# Tuning a minibinder against a bacterial ABC transporter ATP-binding protein

The target is an ABC transporter ATP-binding protein from bacteria.

Target sequence: MPIVIDQVSKNFGATRALDKISLTIEDGTFVTILGASGCGKSTLLNMLAGLTPTSAGRLTLDGRPIMKPGPDRVVVFQQPGLYPWLSLRDNIAFGLRMRDAGQIDWKLVDELIDIIGLKGFEKHKPYELSGGMQQRVAIARALVMQPRVLLMDEPFGALDAQTRRTMQQFLLDLWERIHATVVFITHDIDEAILLGSRLVVMSTRPGRIALTSEIPLARPRHWEMMLEPAFLDLKRQAMAILSV

Starting binder sequence: MSLAEKALKKFIKRIKKYVDNEEVVERIEKFWKKHFSNITLEDFEKDPEKASEKVIKKLEKLFKEFDNYLPILMDLLGEELAELLAEKEAKKQ

Co-folded model of the target and the binder:
Amino acid sequence: MPIVIDQVSKNFGATRALDKISLTIEDGTFVTILGASGCGKSTLLNMLAGLTPTSAGRLTLDGRPIMKPGPDRVVVFQQPGLYPWLSLRDNIAFGLRMRDAGQIDWKLVDELIDIIGLKGFEKHKPYELSGGMQQRVAIARALVMQPRVLLMDEPFGALDAQTRRTMQQFLLDLWERIHATVVFITHDIDEAILLGSRLVVMSTRPGRIALTSEIPLARPRHWEMMLEPAFLDLKRQAMAILSV
Amino acid sequence: MSLAEKALKKFIKRIKKYVDNEEVVERIEKFWKKHFSNITLEDFEKDPEKASEKVIKKLEKLFKEFDNYLPILMDLLGEELAELLAEKEAKKQ
Repeated sequence: MPIVIDQVSKNFGATRALDKISLTIEDGTFVTILGASGCGKSTLLNMLAGLTPTSAGRLTLDGRPIMKPGPDRVVVFQQPGLYPWLSLRDNIAFGLRMRDAGQIDWKLVDELIDIIGLKGFEKHKPYELSGGMQQRVAIARALVMQPRVLLMDEPFGALDAQTRRTMQQFLLDLWERIHATVVFITHDIDEAILLGSRLVVMSTRPGRIALTSEIPLARPRHWEMMLEPAFLDLKRQAMAILSV
Repeated sequence: MSLAEKALKKFIKRIKKYVDNEEVVERIEKFWKKHFSNITLEDFEKDPEKASEKVIKKLEKLFKEFDNYLPILMDLLGEELAELLAEKEAKKQ
């Protein structure tokens, strides 16, 4: 069963942050939510995470109201938030240790280390890892909890351009292996179109959905697709909505 | 205001950005003051493994109380603890 956002609004005092958002996110899809700073895309993600209640409308996962956070929906933030005194391996296992200290699935942890391309770095501390490597660890830490939905809040926003492109390719390759349900928040038009199966563009003040479109690009994705007419058409539409 | 108090204020400000429930935020703040206020850089210098286990045991208690917040709190806590340790390390120099 999908995530269903049905006529959802959010007010903070007198300010309406989100106005009548309706969107269905199907299982195993990669949905990118594109919008300018202040458009309410992080507010929407926080409501999907169960951290912030709706002011109106309904928000469900598998037909059940999202009322609180839980392990079925895990968030990856822009900053990796790794514990500096823990190794890479122990950081990835952290959520399992907190939940089930005597039943850590070390096989799954080690498989994820291999999948993220960091085999051999298991004993390294975060300060011994590049920013891109740290974010791969944070993604693996989220995945080890085996969430129904992975919520990503501008996860590559703090990275330089070259590292960001490397991480985008990493995420594309990872998604081809796991096919998780992903909600990916970004302000980067190229990133939103390249990564997503479905593009959602939000306008601002208040946040509204201005465009919802399937992204008609084949998988697996590669950078040359940014030159395809379908990519450029979506980019022009998004640019018009974001007034860029 | 002490370094620990500054770190707590930054942590609570960040939690409020994501968690729109004043009761939960207040409970987390009380837990932090009770259990994390006595963690020192000196403890990590003397015996890093013992200090690490001390922090881990406190986090286990936190997540028993706030188990449904584990997916969000683990990242936010990691970032704030890293900043706290980095600030103490810089002032030591």

Every structure and binding effect described here is a computed prediction, not a measurement.

## Trial 1

The change is D to P at position 20. This binder loop residue forms a salt bridge with the target's K10, a backbone hydrogen bond with its L51, and contacts with its T52 and P53.

Predicted affinity is maintained, and the starting design stays. P20 only grazes target L51 and P53. Proline has neither a charge nor a backbone NH, so the old polar contacts may contribute little.

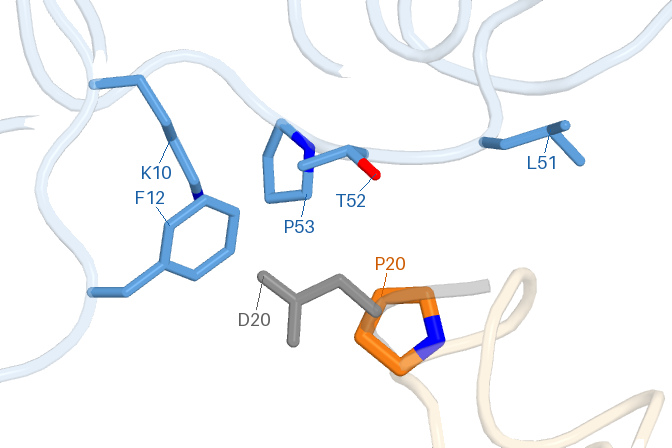
D to P at position 20, with the old side chain gray, the new one orange, and target residues including K10, L51 and P53 blue. Throughout, dashed lines are the polar contacts of just the one model drawn; some don't hold up in repeat predictions, and the text doesn't count them.

## Trial 2

The change is L to H at position 70, in helix 5, where the leucine rests against target M98.

The mutant looks like a step backward in the prediction and is dropped. H70 meets target P69 instead, while binder Y69 loses target L51 and P69. A polar ring probably suits this greasy patch less well than leucine.

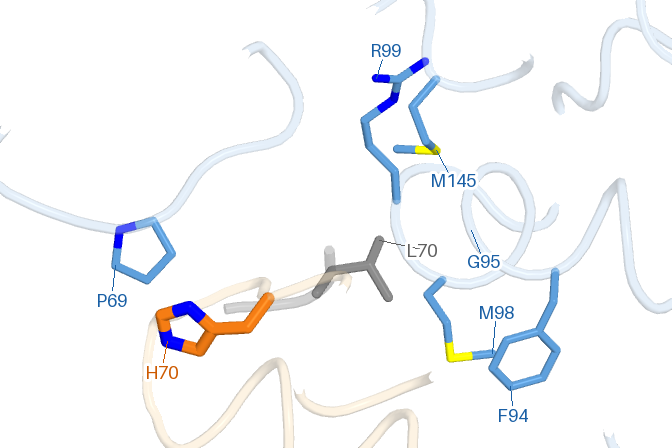
L to H at position 70, with target P69, F94 and M98.

## Trial 3

Helix 5 takes two changes: L to D at position 70 and G to L at position 78. The leucine touches target M98, and the glycine skims target G81 through P84.

Predicted binding is severely impaired, and neither change is kept. The binder cannot be placed reliably, so there are no contacts to read. Burying a charge or crowding the target's loop could each be responsible.

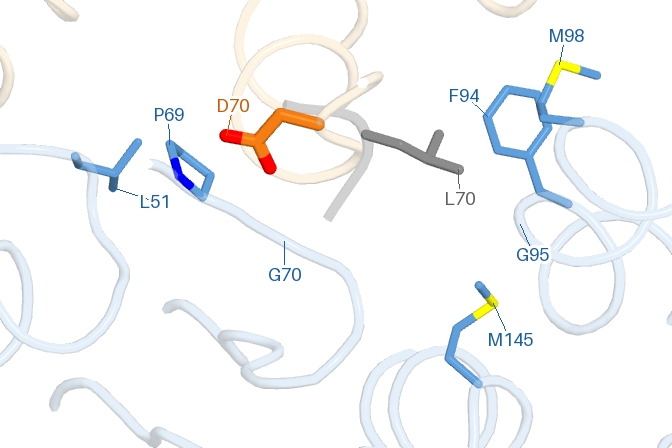
L to D at position 70, with target F94, M98 and M145.

## Trial 4

The change is I to E at position 56, in helix 4, where the isoleucine lies against target L86 and R97.

Computed affinity improves, making this the best design so far. E56 forms a salt bridge with target R97 and both touches and hydrogen-bonds to target W85, which loses its hydrogen bond to binder S52. Glutamate likely helps by complementing the arginine's charge and the tryptophan's ring NH at once.

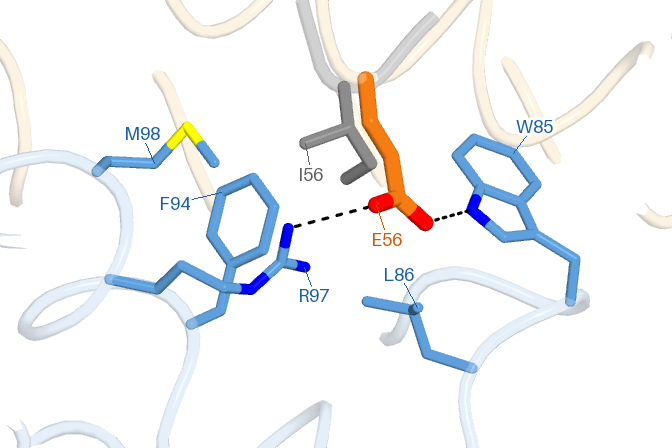
I to E at position 56, with target W85, L86 and R97.

## Trial 5

The changes are I to V at position 72 and M to F at position 74, in helix 5. The isoleucine contacts target L51 and F77. The methionine contacts target F94 and R141, and its backbone hydrogen-bonds to target Y83.

The prediction is a long step backward, and the pair is dropped. No dependable bound structure emerges. Valine may leave a gap, or the rigid ring may not fit where flexible methionine does.

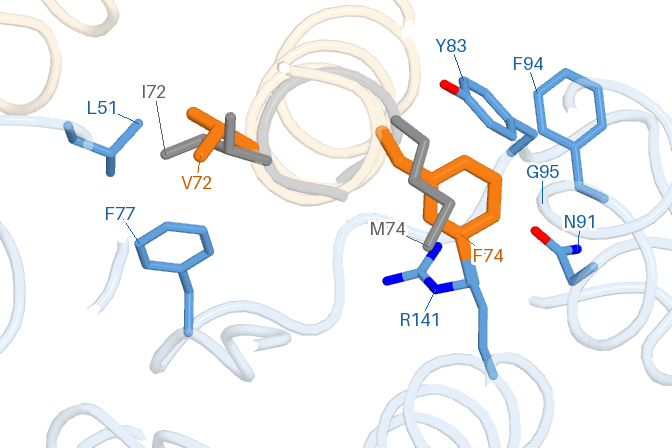
I to V at position 72 and M to F at position 74, with target L51, F77 and F94.

## Trial 6

Next come N to L at position 68 and G to S at position 78, also in helix 5. The asparagine touches target P69, and the glycine brushes target G81 through Y83.

Modelled binding is badly impaired, so both are discarded. Again the binder's placement is uncertain. Both trials replacing its G78 fare very poorly, hinting that a side chain has no room there, though neither tests that alone.

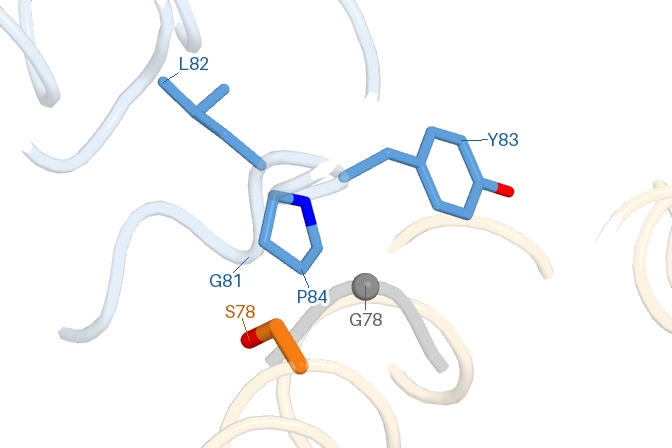
G to S at position 78, with target G81 through P84.

## Trial 7

This trial combines S to Y at position 52, in helix 4, with M to L at position 74. The serine touches target W85, and the methionine meets target Y83, F94 and R141.

Expected affinity holds steady, and the pair is not adopted. Y52 still touches the tryptophan. L74 keeps the backbone bond and adds packing with target Y83 and G95, but binder F63 and L70 lose contacts, perhaps offsetting the gain.

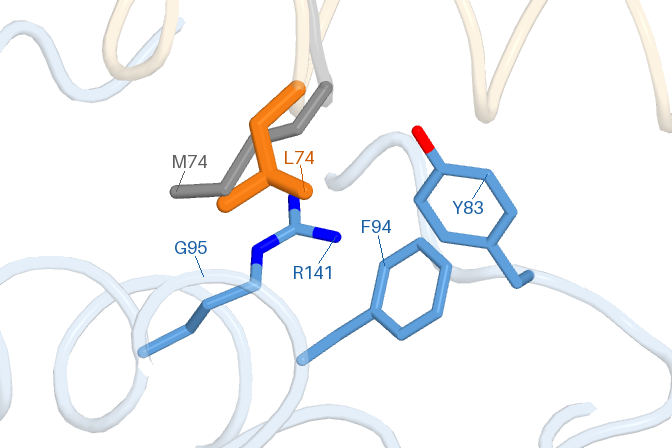
M to L at position 74, with target Y83, F94, G95 and R141.

## Trial 8

The change is D to K at position 75, in helix 5. The aspartate lies against target F77 and forms a salt bridge with target R141.

The mutant looks like a major predicted setback and is dropped. K75 keeps the F77 contact but loses the bridge, and binder contacts around target Y83 and W85 shift. A long, positive side chain near the arginine probably unsettles the fit.

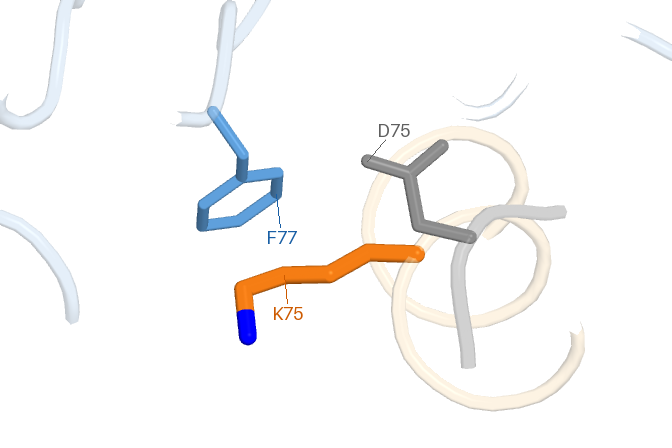
D to K at position 75, with target F77 and the old binder laid onto the new pose.

## Trial 9

The changes are S to Y at position 52 and D to N at position 75. The serine contacts target W85, and the aspartate contacts target F77 and R141.

Predicted binding is improved, and both changes carry forward. Y52 rests on target W85, while N75 keeps target F77 and trades the salt bridge for a hydrogen bond to the backbone of target P80. The bridge therefore seems dispensable, and a neutral amide may be easier to bury, though the credit cannot be divided between the changes.

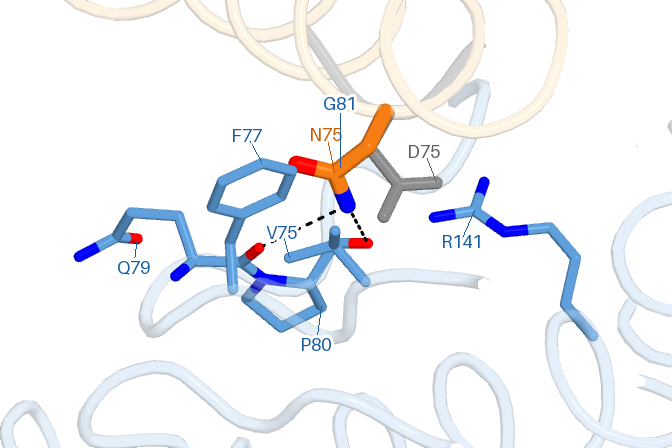
D to N at position 75, with target F77, P80 and R141.

## Trial 10

The change is E to Q at position 79, in helix 5, where the glutamate touches the target's Q79 and G81.

Computed affinity rises, and this becomes the best design so far. The glutamine keeps both contacts. Binder R14 now hydrogen-bonds to target Q79 and binder L76 reaches target F77, although binder Y18 loses its backbone bond to target T52. Removing the negative charge may free R14 to engage the target.

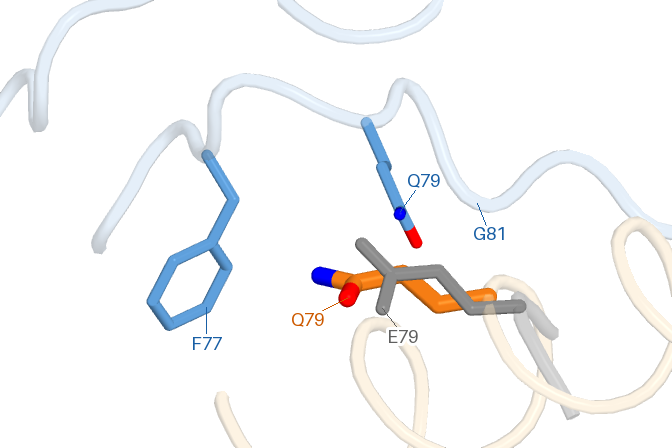
E to Q at position 79, with target F77, Q79 and G81.

## Trial 11

Here L to H at position 70 joins M to L at position 74. The original leucine now touches target G95, M98 and R99, and the methionine meets target Y83, F94, G95 and R141.

The modelled mutant looks much worse and is set aside. H70 retains only target G95, and L74 loses target G95 and R141. Histidine is already unfavorable alone in trial 2, so it is the likelier cause, though the second change may compound it.

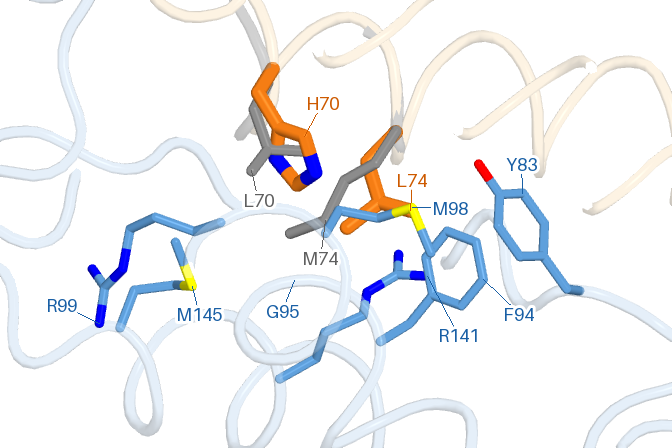
L to H at position 70 and M to L at position 74, with target F94, G95 and M98.

## Trial 12

The changes are Y to A at position 52 and N to D at position 68. The tyrosine touches target W85, and the asparagine touches target P69.

Predicted binding is preserved, and the best design so far stands. A52 still reaches the tryptophan. D68 adds a salt bridge with target K68 and a backbone bond with target G70. Either both changes matter little or their effects cancel.

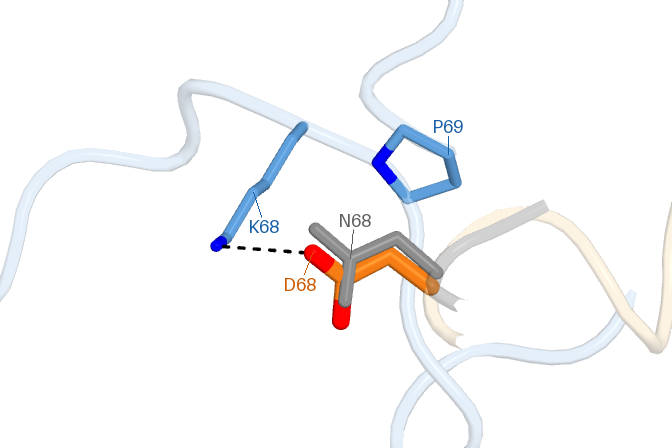
N to D at position 68, with target K68 and P69.

## Trial 13

This trial pairs D to L at position 20 with L to I at position 76, in helix 5. The aspartate engages target K10 and L51 through P53, and the leucine touches target F77.

Expected affinity falls sharply, and neither is kept. L20 lies against target F12 and T52 without the polar bonds, I76 has no stable target contact, and binder R14 loses its hydrogen bond. Since proline sheds the same bonds at position 20 harmlessly, the cause may instead be leucine's bulk there or isoleucine's branching in the helix.

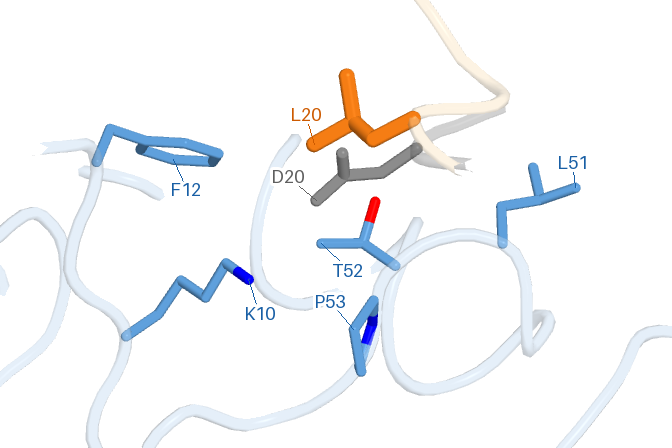
D to L at position 20, with target K10, F12 and T52.

## Trial 14

The changes are V to K at position 55, in helix 4, and L to F at position 77, in helix 5. The valine touches target W85, and the leucine touches target Y83.

The prediction marks a step backward, so the pair is dropped. Binder F77 still meets the tyrosine, but K55 makes no lasting target contact, and binder R14 and L76 lose theirs. Losing nonpolar cover on the tryptophan is a plausible cause.

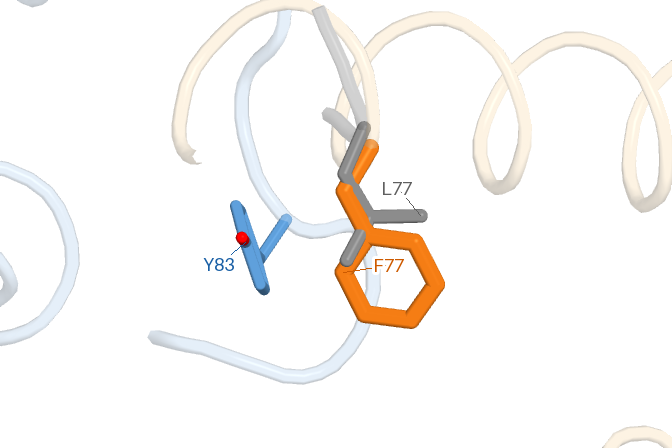
L to F at position 77, with target Y83.

## Trial 15

Now N to D at position 68 comes alone, replacing the asparagine beside target P69.

Modelled binding is about the same, and the asparagine stays. D68 again bonds with target K68 and G70, and binder D67 pairs with target R99, while binder R14 loses its hydrogen bond. The new salt bridges may barely repay the cost of displacing water. Comparison with trial 12 also suggests that position 52 does not need tyrosine.

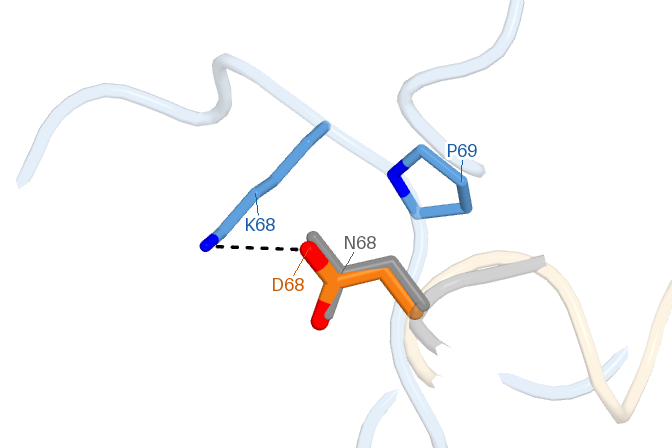
N to D at position 68, shown beside target K68 and P69.

## Trial 16

Helix 5 takes L to A at position 77 and L to F at position 81. Both leucines touch target Y83, and the second also touches target W85.

Predicted affinity improves, and both changes carry forward. A77 only grazes the tyrosine, and F81 rests on the tryptophan. Binder L59 gains target Y83, binder E56 gains target F94, and binder Y18 regains its backbone bond, while binder F63 and L76 each lose a contact. Shrinking one side chain and enlarging another a turn away may let the helices settle better.

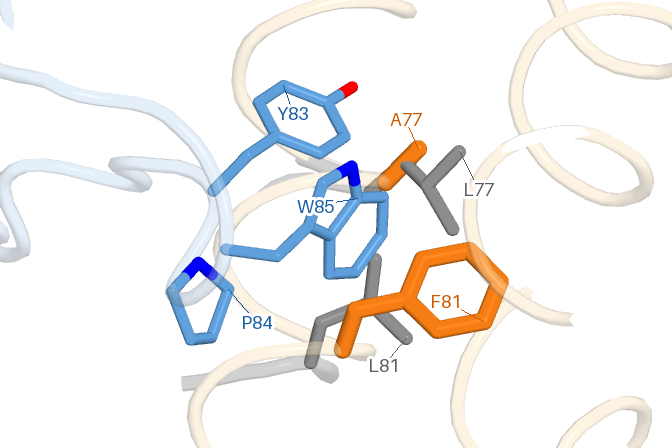
L to A at position 77 and L to F at position 81, with target Y83, P84 and W85.

## Trial 17

N to D at position 68 is tried on this updated design, where the asparagine still touches target P69.

In the prediction it looks like a wash, and it is not adopted. D68 forms its salt bridge with target K68, and binder N75 bonds to the backbone of target Q79, but binder L70 loses target M98. Once more, the added charge pair seems to buy little.

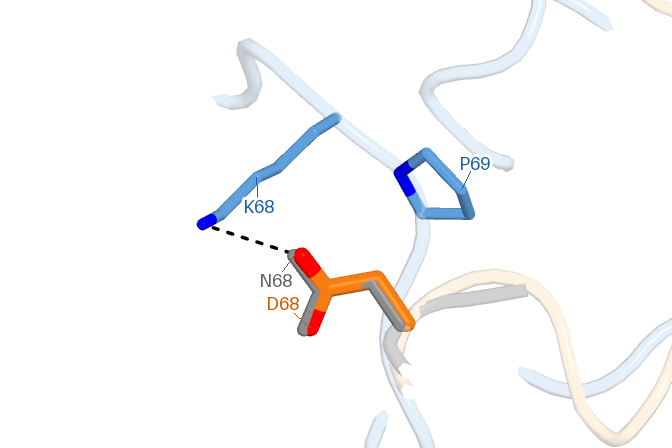
N to D at position 68, drawn with target K68 and P69.

## Trial 18

The changes are E to K at position 60, in helix 4, and M to L at position 74. The glutamate touches target M98, and the methionine meets target Y83, F94, G95 and R141.

Computed binding is preserved, and the best design so far stands. K60 adds a salt bridge with target D100, and L74 keeps the methionine's partners. Binder L70 loses target M98 and M145, which may cancel any benefit.

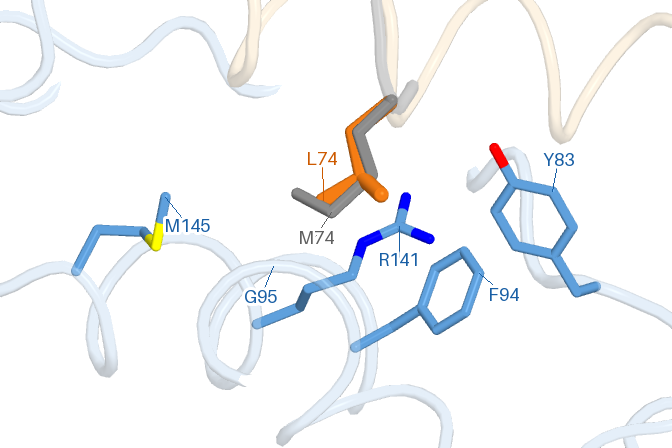
M to L at position 74, with target Y83, F94, R141 and M145.

## The final design and what the target wants

The overall best design comes from trial 16: MSLAEKALKKFIKRIKKYVDNEEVVERIEKFWKKHFSNITLEDFEKDPEKAYEKVEKKLEKLFKEFDNYLPILMNLAGQEFAELLAEKEAKKQ

It carries S to Y at position 52, I to E at 56, D to N at 75, L to A at 77, E to Q at 79 and L to F at 81. It is predicted to bind far better than the start, with a confidently modelled interface.

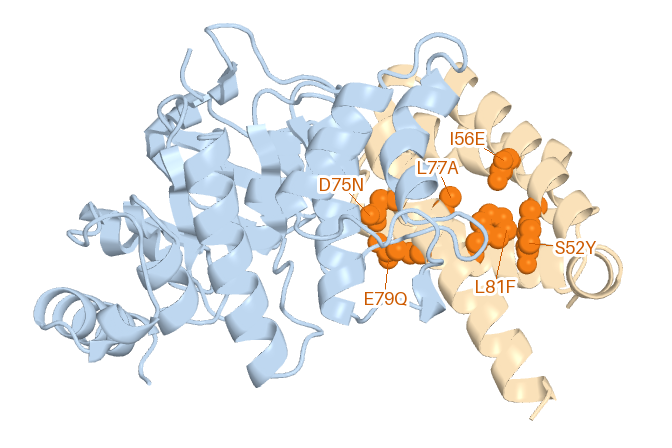
The final complex, with the target pale blue, the binder pale orange, and side chains that differ from the start as orange spheres.

The predictions favor a largely nonpolar face on helices 4 and 5. Binder V55, F81 and L85 cover target W85; binder L59, L70 and M74 cover the patch around target Y83, F94 and M98; and binder I72 meets target L51 and F77. Alongside these, they favor glutamate at binder position 56 and neutral glutamine at 79, each supported by a single change. Asparagine at 75, and a small residue at 77 with an aromatic one at 81, are favored within paired changes.

Binder positions 52 and 68 tolerate some variation, and extra salt bridges from 60 or 68 bring no evident predicted gain. The predictions argue against histidine at 70 and lysine at 75. Less certainly, because these changes come only in pairs, they also argue against charge at 55 or 70 and against replacing the glycine at 78.